# Nanobody variants against Bacillota guanylate kinase

Target, guanylate kinase from Bacillota: MKNKGLLIVLSGPSGVGKGTICEKLVGARDDISVSVSVTTRKPRVIDKEGVTYFFRSRSEFEEMIKANKFLEWAEYSGNYYGTPVELIDEKLERGEDVILEIEVQGALKVLGKRKDALSVFVAPPDEEALYARLRNRGTETEEQIEKRIKAAEEELKHKNKYDYIVVNDVLEDAVVEIERIIKNEKEKDAK

Starting nanobody (VHH), numbered sequentially rather than by an antibody scheme: QVQLVESGGGLVQPGGSLRLSCAASGFTFSNSAMTWVRQAPGKGPEWIAVIAPDGAIDRTDSTKGRFTISRDNAKNTLYLQMTSLKPEDTALYYCAKIRLPYDEIFYRGPGTQVTVSS

Structure prediction before any mutation:
């Protein structure tokens, strides 16, 4: 029997390097991708439909909610964001792995609904390393940094709800460990 | 390894112009969104502009159209053309690789100093 691709929920606090890990994972293979969310936010000049987001009106998004088209959705700053289930399931059915790179609260909702999901939490080696990374990004005000630190502390409280915790101290080691986790879980499912 | 190296800063009189360059290596520049950020002494960082892989740009209103971001994918180089410089533009300017749509900075350079004074 041909195995489906894995649904991979990847979480971790802002600044931990989660985005860089995702970029390396999808760059190494042709059969894995990161899910593109749906939003009601207006596209910026730099946005692209189907690449940065799927852009929909508020009424369209609300119809998708009623039709159960989302694995999870939330409202941020007056706009909706949601993880579209149909495209994800189509990719999984043809054997493509799909990464959900989403915030912890959305991740927990997905894990409650999808028992087939593999969940990975990317953690910093310690809290001081995380704080240094957030401060060293250099693109945010002190007020923004304080807000991200508080959010990161809250996210770290949930790390033990995930199937795996991967520490990102050396980027390449974290990527190799996640690749190994994915491979091992696919071998389990092949039985 | 990813490297971003800024150049083109220096001392300039008010009303002058500078063109900053950022040489990139260690990643696929043509597929990456890039940004310029500045940080004045004692102040928080301020983003200036972002440019998508296809050349689409967005920029801050605070420079009132005086600064223009551009890229040359063939040379793996990001630019910031600055005109009508003011003392308030004195800052460390650095480029960064940014991940859309979340606007997450992956890597940044050490920066190039721009000082505007008479």
């Amino acid at each position: 029997m041909k195995n489906k691709g894995l649904l991979i929920v990847l979480s971790g606090p802002s600044g931990v390097g989660k985005g860089t890990i995702c970029e390396k994972l999808v760059g190494a293979r042709d059969d894995i991708s990161v899910s593109v969310s749906v939003t009601t936010r207006k596209p910026r000049v730099i946005d692209k439909e189907g690449v940065t987001y799927f852009f929909r009106s508020r009424s369209e998004f609300e119809e998708m909610i009623k039709a159960n088209k989302f694995l999870e959705w939330a409202e941020y700053s007056g706009n909706y964001y949601g993880t579209p289930v149909e495209l994800i399931d189509e990719k999984l059915e043809r054997g493509e792995d799909v990464i959900l790179e989403i915030e912890v609260q959305g991740a927990l909702k997905v894990l409650g609904k999808r028992k087939d999901a593999l969940s990975v939490f990317v953690a910093p080696p310690d809290e001081e390393a995380l704080y240094a990374r957030l401060r060293n990004r250099g693109t945010e005000t002190e007020e923004q940094i304080e807000k991200r630190i508080k959010a990161a502390e809250e996210e770290l409280k949930h790390k033990n709800k995930y199937d795996y915790i991967v520490v990102n101290d050396v980027l390449e080691d974290a990527v190799v460990e996640i690749e190994r986790i994915i491979k091992n879980e696919k071998e389990k499912d092949a039985k | 390894q990813v490297q971003l190296v800024e150049s083109g800063g220096g001392l300039v009189q008010p009303g002058g112009s500078l063109r900053l360059s950022c040489a990139a290596s260690g990643f696929t520049f043509s597929n990456s969104a890039m940004t310029w950020v500045r940080q004045a002494p004692g102040k928080g960082p301020e983003w200036i502009a972002v440019i998508a892989p296809d050349g689409a740009i967005d920029r801050t209103d605070s420079t009132k159209g005086r600064f223009t971001i551009s890229r040359d994918n063939a040379k793996n180089t990001l630019y910031l053309q600055m005109t009508s410089l003011k003392p308030e533009d004195t800052a460390l300017y650095y480029c960064a690789k940014i991940r859309l749509p979340y606007d997450e900075i992956f890597y940044r350079g050490p920066g190039t100093q721009v000082t505007v004074s008479s």

All structures and effects on binding described here come from computational prediction, and none has been measured.

## Round 1: P101T

P101T, in the nanobody's CDR3, is predicted to be damaging. The proline rests against target T52 and Y53, whereas the threonine variant cannot be placed on the target with confidence. The ring probably supplies both a compact nonpolar surface and a constraint on loop shape. The starting sequence remains the working design.

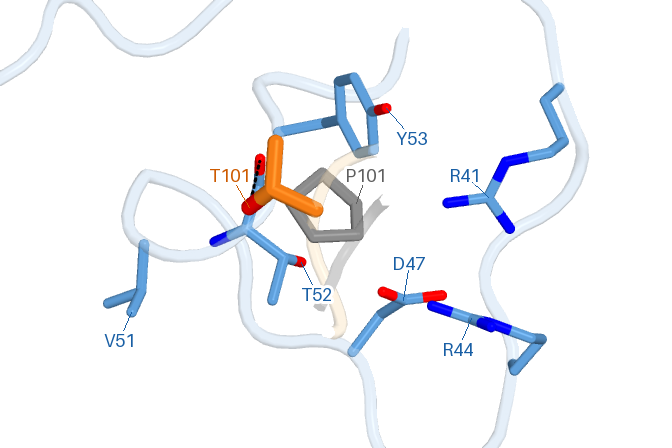
P101T near target R44, T52 and Y53, with the old side chain in gray, the new one in orange and target residues in blue. In every panel, a dashed line is a polar contact in that particular model; the text follows the consensus of the predictions, so the two can differ.

## Round 2: Y107H

The CDR3 edit Y107H gives a large predicted loss and is dropped. The tyrosine only grazes target T20 and L171, yet with the smaller, more polar histidine no reliable complex emerges. Such light contacts do not explain the size of the effect.

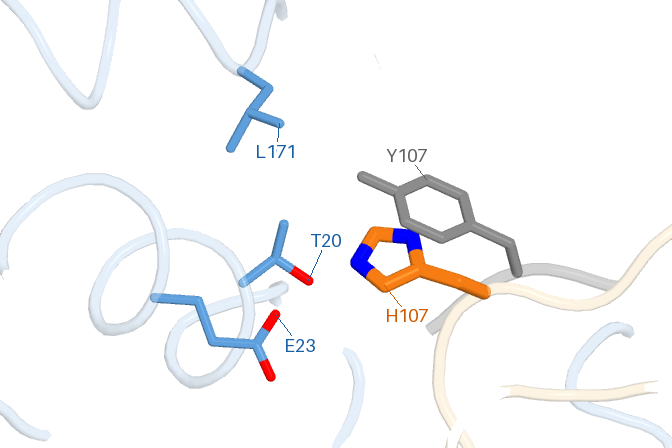
Y107H beside target T20, E23 and L171.

## Round 3: R99Y

R99Y, also in CDR3, is predicted to be advantageous and enters the working design. Arginine lies against target G19 and forms a salt bridge with target E101. Tyrosine keeps the G19 contact, packs against target E23 and E101, and hydrogen-bonds to the latter. A ring with a polar tip may fill this site better than a flexible, charged chain.

Nearby, the backbones of binder L100 and P101 gain hydrogen bonds to target R44 and Y53, respectively. Contact with target T52 passes from P101 to L100, and binder F106 leaves target G19.

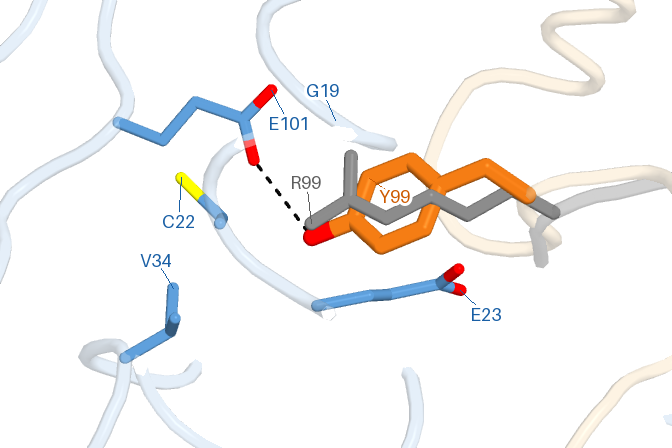
R99Y among target G19, E23, V34 and E101.

## Round 4: G26D/E104N

Together, G26D in CDR1 and E104N in CDR3 are predicted to be strongly damaging. Binder G26 only brushes target K24, while E104 sits against target G17 and hydrogen-bonds to the backbone of target G19. The variant has no dependable placement. Backbone amides in glycine-rich loops often hold anions, so removing the carboxylate may be costly, but the lost glycine could also contribute. Neither edit is kept.

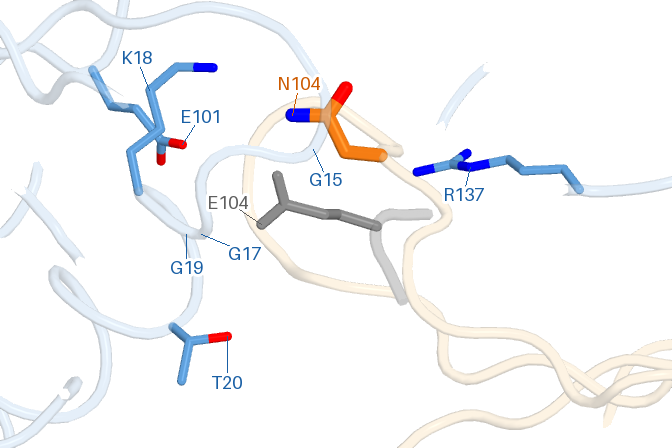
E104N with target G17, G19, E101 and R137.

## Round 5: A56I

A56I in CDR2 is predicted to be tolerated, with essentially no change. Alanine scarcely reaches target V45 and I46, and isoleucine packs against both. Meanwhile, binder L100 loses target T52, and binder Y102 trades its hydrogen bond to the backbone of target E101 for another to the same residue. The added nonpolar contact brings no net benefit, and the working design retains alanine.

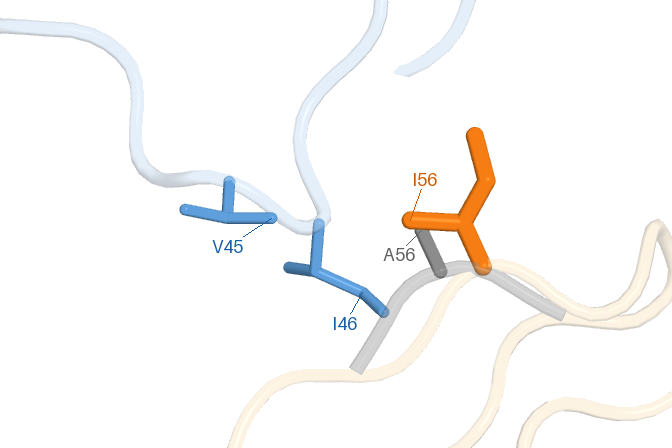
A56I next to target V45 and I46.

## Round 6: D58Q

The CDR2 edit D58Q yields a predicted gain and is carried forward. Aspartate makes only glancing contact with target I46, whereas glutamine lies against target R44 and I46. A longer, neutral side chain plausibly suits this partly nonpolar loop better than a short, charged one. Elsewhere, binder framework residue Y94 gains packing and a hydrogen bond to the backbone of target G138, while binder D54 loses its salt bridge with target K48.

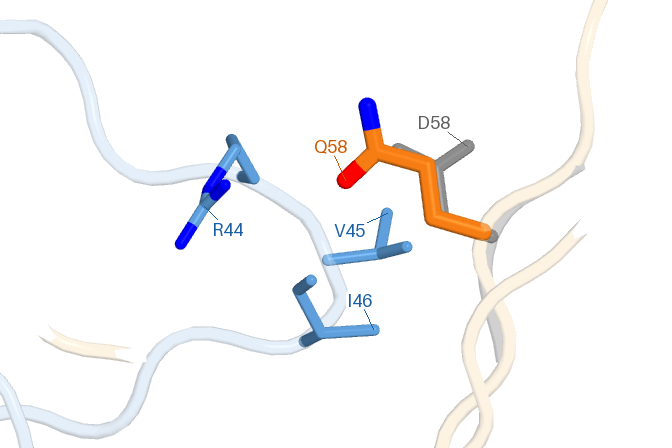
D58Q alongside target R44, V45 and I46.

## Round 7: D54E/I105E

Combining D54E in CDR2 with I105E in CDR3 produces a large predicted loss, leaving the working design unchanged. Binder D54 is by now only marginally in contact with target K48. Binder I105 packs against target R137 and T139, and its backbone hydrogen-bonds to R137. The variant cannot be positioned confidently. Putting a charge in place of a nonpolar side chain seems the likelier cause, although the edits are not separated here.

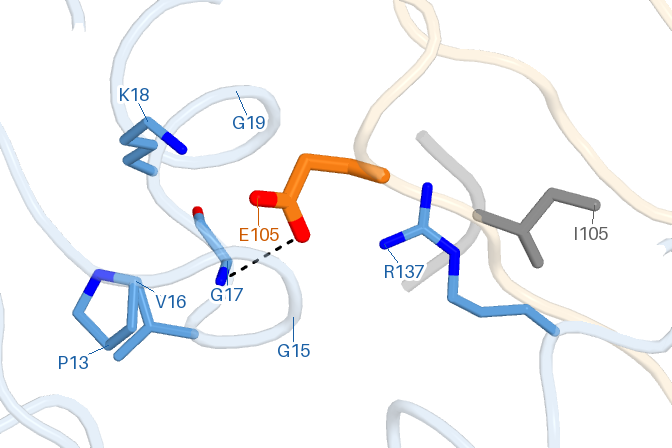
I105E near target G15, V16, G17 and R137.

## Round 8: A52W

A52W in CDR2 is predicted to be highly damaging and is not retained. Alanine touches target I46, and tryptophan extends this to target K48, V51 and T52, but the nanobody shifts. Binder W47 and V50 gain contacts with target I46 and V45, respectively, and D54 regains its salt bridge. However, binder Q58 loses target R44 and I46, and binder P45 loses target G138. The bulky ring appears to make its contacts by displacing a more favorable arrangement.

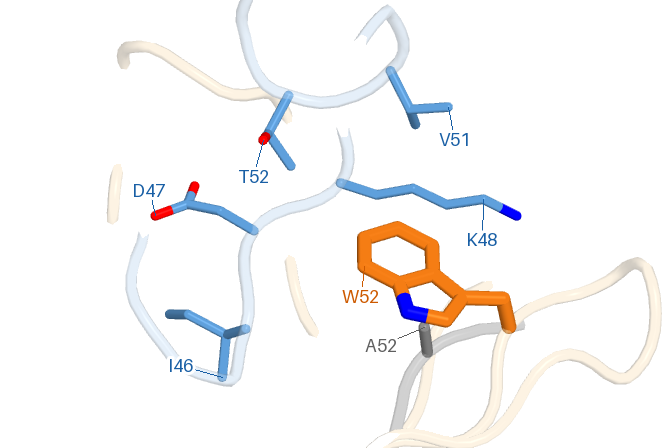
A52W with target I46, K48, V51 and T52.

## Round 9: F106P

F106P in CDR3 leads to a predicted loss and is set aside. In the working design, phenylalanine meets target V16, G17 and R133, of which proline keeps only G17. Binder K97 gains packing and a hydrogen bond with target T20, and binder E104 moves from target G17 to G15, but Y94 loses its hold on target G138. Proline may offer too little surface or constrain the backbone unfavorably.

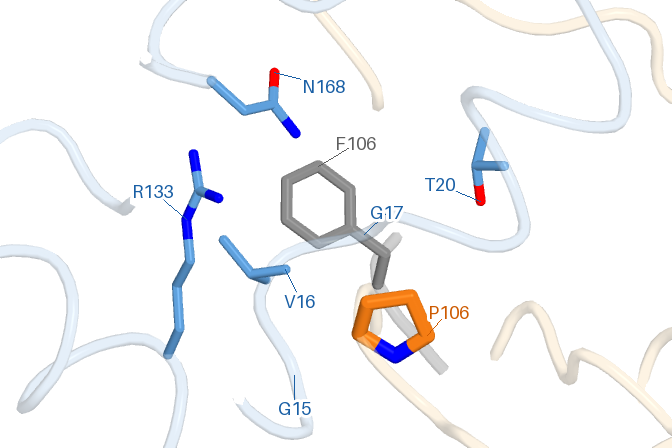
F106P near target V16, G17, T20 and R133.

## Round 10: I57F/F106L

I57F in CDR2 and F106L in CDR3 are jointly predicted to be advantageous, and both join the working design. Position 57 skims target V45 and I46 with either side chain. At 106, contacts move from target V16, G17 and R133 to G19 and E23, and the leucine backbone hydrogen-bonds to target T20. This fit against the helix suggests that F106L matters more, but neither edit is tested alone.

Binder K97 and P101 also gain packing against target E23 and T52, respectively. Against this, binder Q58 loses target R44 and I46, Y99 loses target G19, and binder E104 approaches the like-charged target E101.

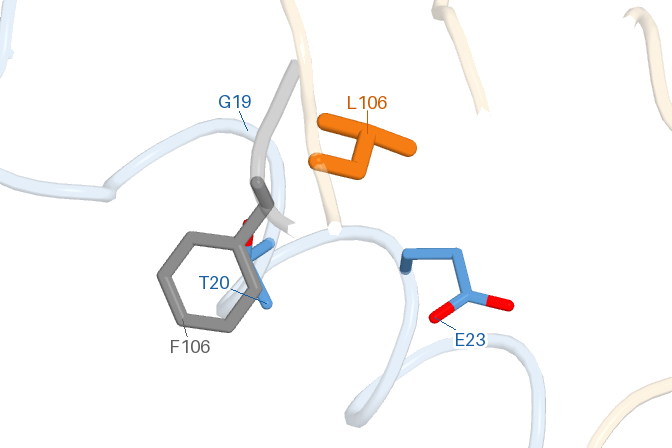
F106L beside target G19, T20 and E23, with the old binder laid onto the new pose.

## Round 11: Y102H

The CDR3 edit Y102H is predicted to be tolerated, with no clear gain or loss. Both rings pack against target E101, but histidine lacks tyrosine's hydrogen bond to that residue's backbone. Binder A56 also loses contact with target V45. Neither interaction seems essential, and tyrosine stays in the working design.

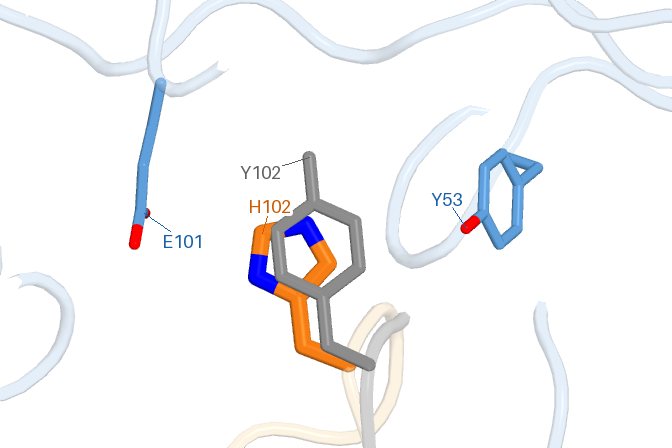
Y102H with target Y53 and E101.

## Round 12: I105E/Y107N

I105E/Y107N, both in CDR3, brings a large predicted loss and is discarded. In the working design, Y107 now lies against target T20 and K24 and hydrogen-bonds to target E23. Asparagine hardly reaches T20, and binder K97 also loses its packing against E23. Position 105 has no consistent target contact before or after. Loss of the tyrosine's reach is a plausible cause, though the added charge at 105 may share responsibility.

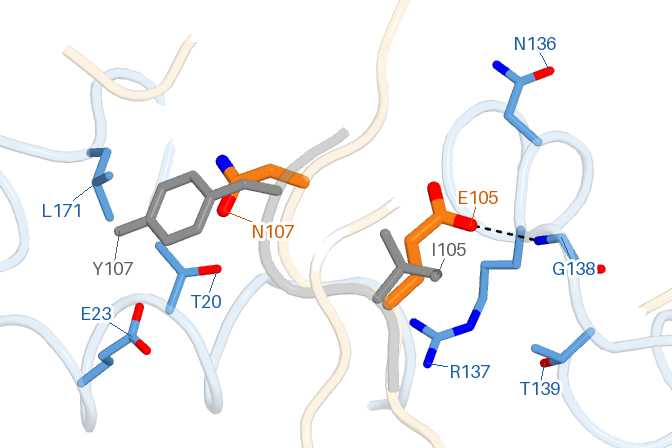
Y107N and I105E near target T20, E23, R137 and T139.

## Round 13: A52L

A52L in CDR2 is predicted to be severely damaging, so alanine stays. Its methyl group fits against target I46, whereas the leucine variant yields no trustworthy complex. As with tryptophan, the likely problem is a lack of room, even for a nonpolar side chain facing a nonpolar partner.

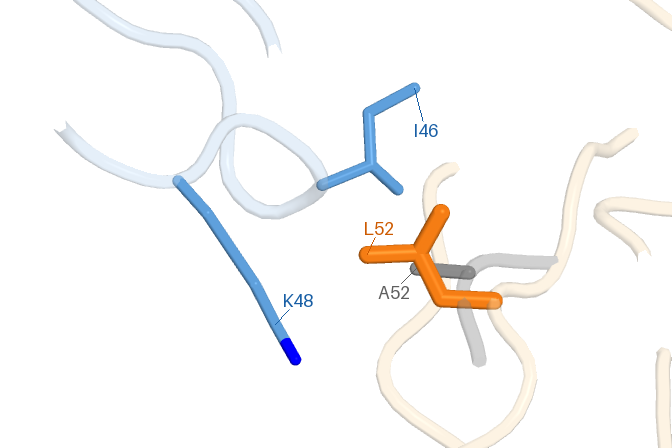
A52L beside target I46 and K48.

## Round 14: V50L/E104D

V50L in CDR2 with E104D in CDR3 results in a large predicted loss, and neither is adopted. Leucine contacts target I46 as valine does, and aspartate remains close to the like charge of target E101. The contacts therefore leave the result unexplained. Both edits alter length while preserving chemistry, so at least one position may be sensitive to size.

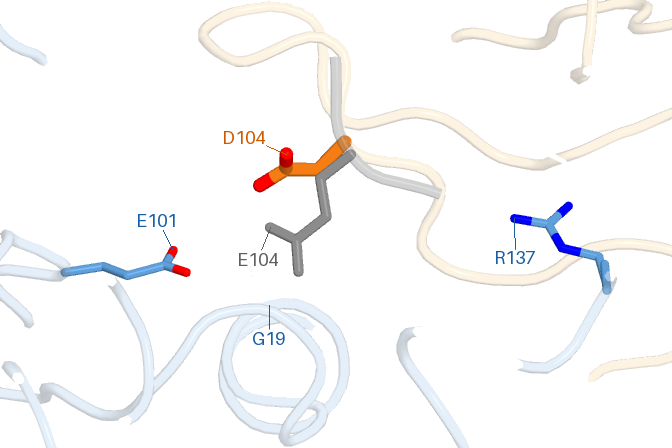
E104D among target G19, E101 and R137.

## Round 15: D103Y

D103Y in CDR3 is predicted to be strongly damaging. Aspartate forms a salt bridge with target R44, and with tyrosine the nanobody's placement becomes uncertain. The lost charge pair is the simplest interpretation, although added bulk may contribute. The working design keeps D103.

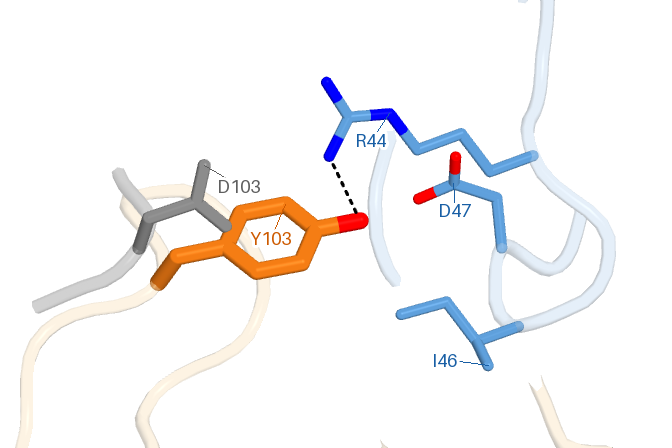
D103Y next to target R44, I46 and D47.

## Round 16: A52Y/K97N

Pairing A52Y in CDR2 with K97N in CDR3 gives a large predicted loss, and both are dropped. Binder A52 contacts target I46, while K97 packs against target E23 and forms a salt bridge with it. No convincing complex is found for the variant. Crowding at 52 would match the earlier substitutions there and could suffice, so the cost of removing the lysine remains unknown.

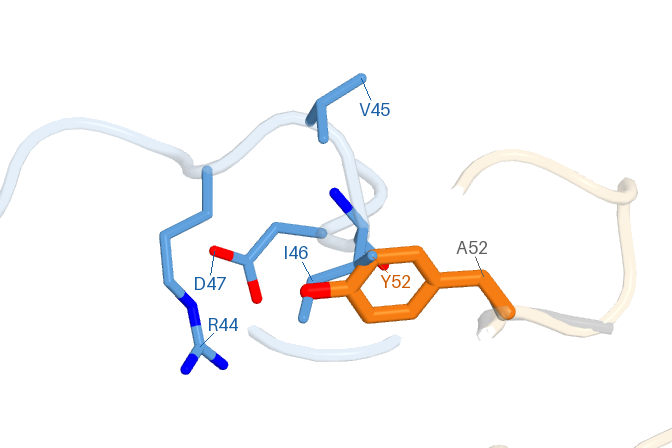
A52Y near target R44, V45 and I46, with the variant laid onto the earlier design's pose.

## Round 17: I105N

I105N in CDR3 is predicted to be highly damaging and is not kept. Isoleucine has no persistent target contact in the working design, yet the asparagine variant cannot be placed reliably. Direct contacts do not account for this. A nonpolar residue here may support the loop's conformation, which would also fit both variants containing I105E.

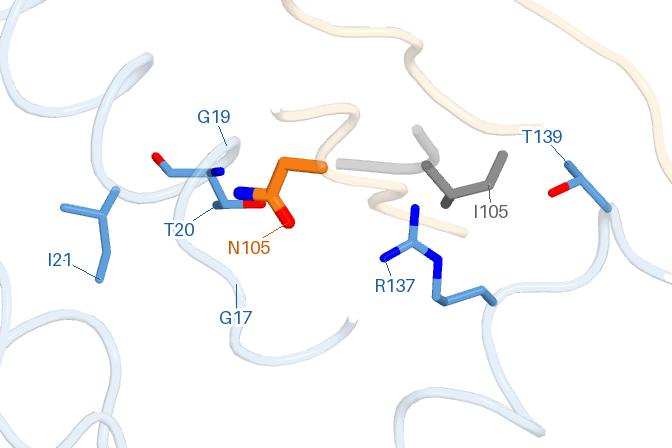
I105N near target G17, T20, R137 and T139, with the variant laid onto the earlier design's pose.

## The I57F/D58Q/R99Y/F106L design

The best design of the series carries I57F/D58Q/R99Y/F106L. It shows a large predicted gain over the start, with moderate confidence in the modelled interface.

Final sequence: QVQLVESGGGLVQPGGSLRLSCAASGFTFSNSAMTWVRQAPGKGPEWIAVIAPDGAFQRTDSTKGRFTISRDNAKNTLYLQMTSLKPEDTALYYCAKIYLPYDEILYRGPGTQVTVSS

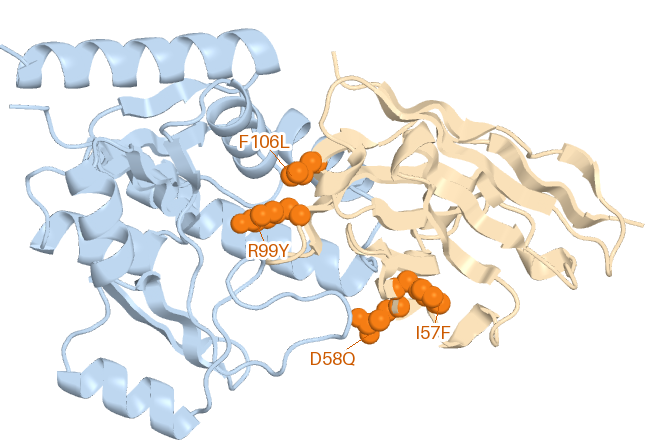
The whole final complex, with the target in pale blue, the binder in pale orange and side chains that differ from the start as orange spheres.

## What the predictions favor

The predictions favor an interface carried mainly by CDR3. Along the target helix bearing G19, T20, E23 and K24, they favor a tyrosine at binder position 107 and, as tested alongside F57, a leucine at 106. Binder K97 supplies a positive partner for target E23, and tyrosine is preferred to arginine at 99. Facing target R44, I46, T52 and Y53, the favored binder has a nonpolar L100, a proline at 101 and an acid at 103, with backbone hydrogen bonds from 100 and 101. Position 102 accepts either tyrosine or histidine.

CDR2 covers target V45 and I46. Here the predictions favor a small residue at 52 and neutral glutamine over aspartate at 58, with valine retained at 50. Extra nonpolar bulk at 56 is tolerated without benefit.

The predictions argue against enlarging binder position 52, making 105 polar, placing proline at 106, or replacing P101, D103 or Y107. Edits at 26, 50, 54, 97 and 104 also warrant caution, although their predicted losses arise only in combination with other edits.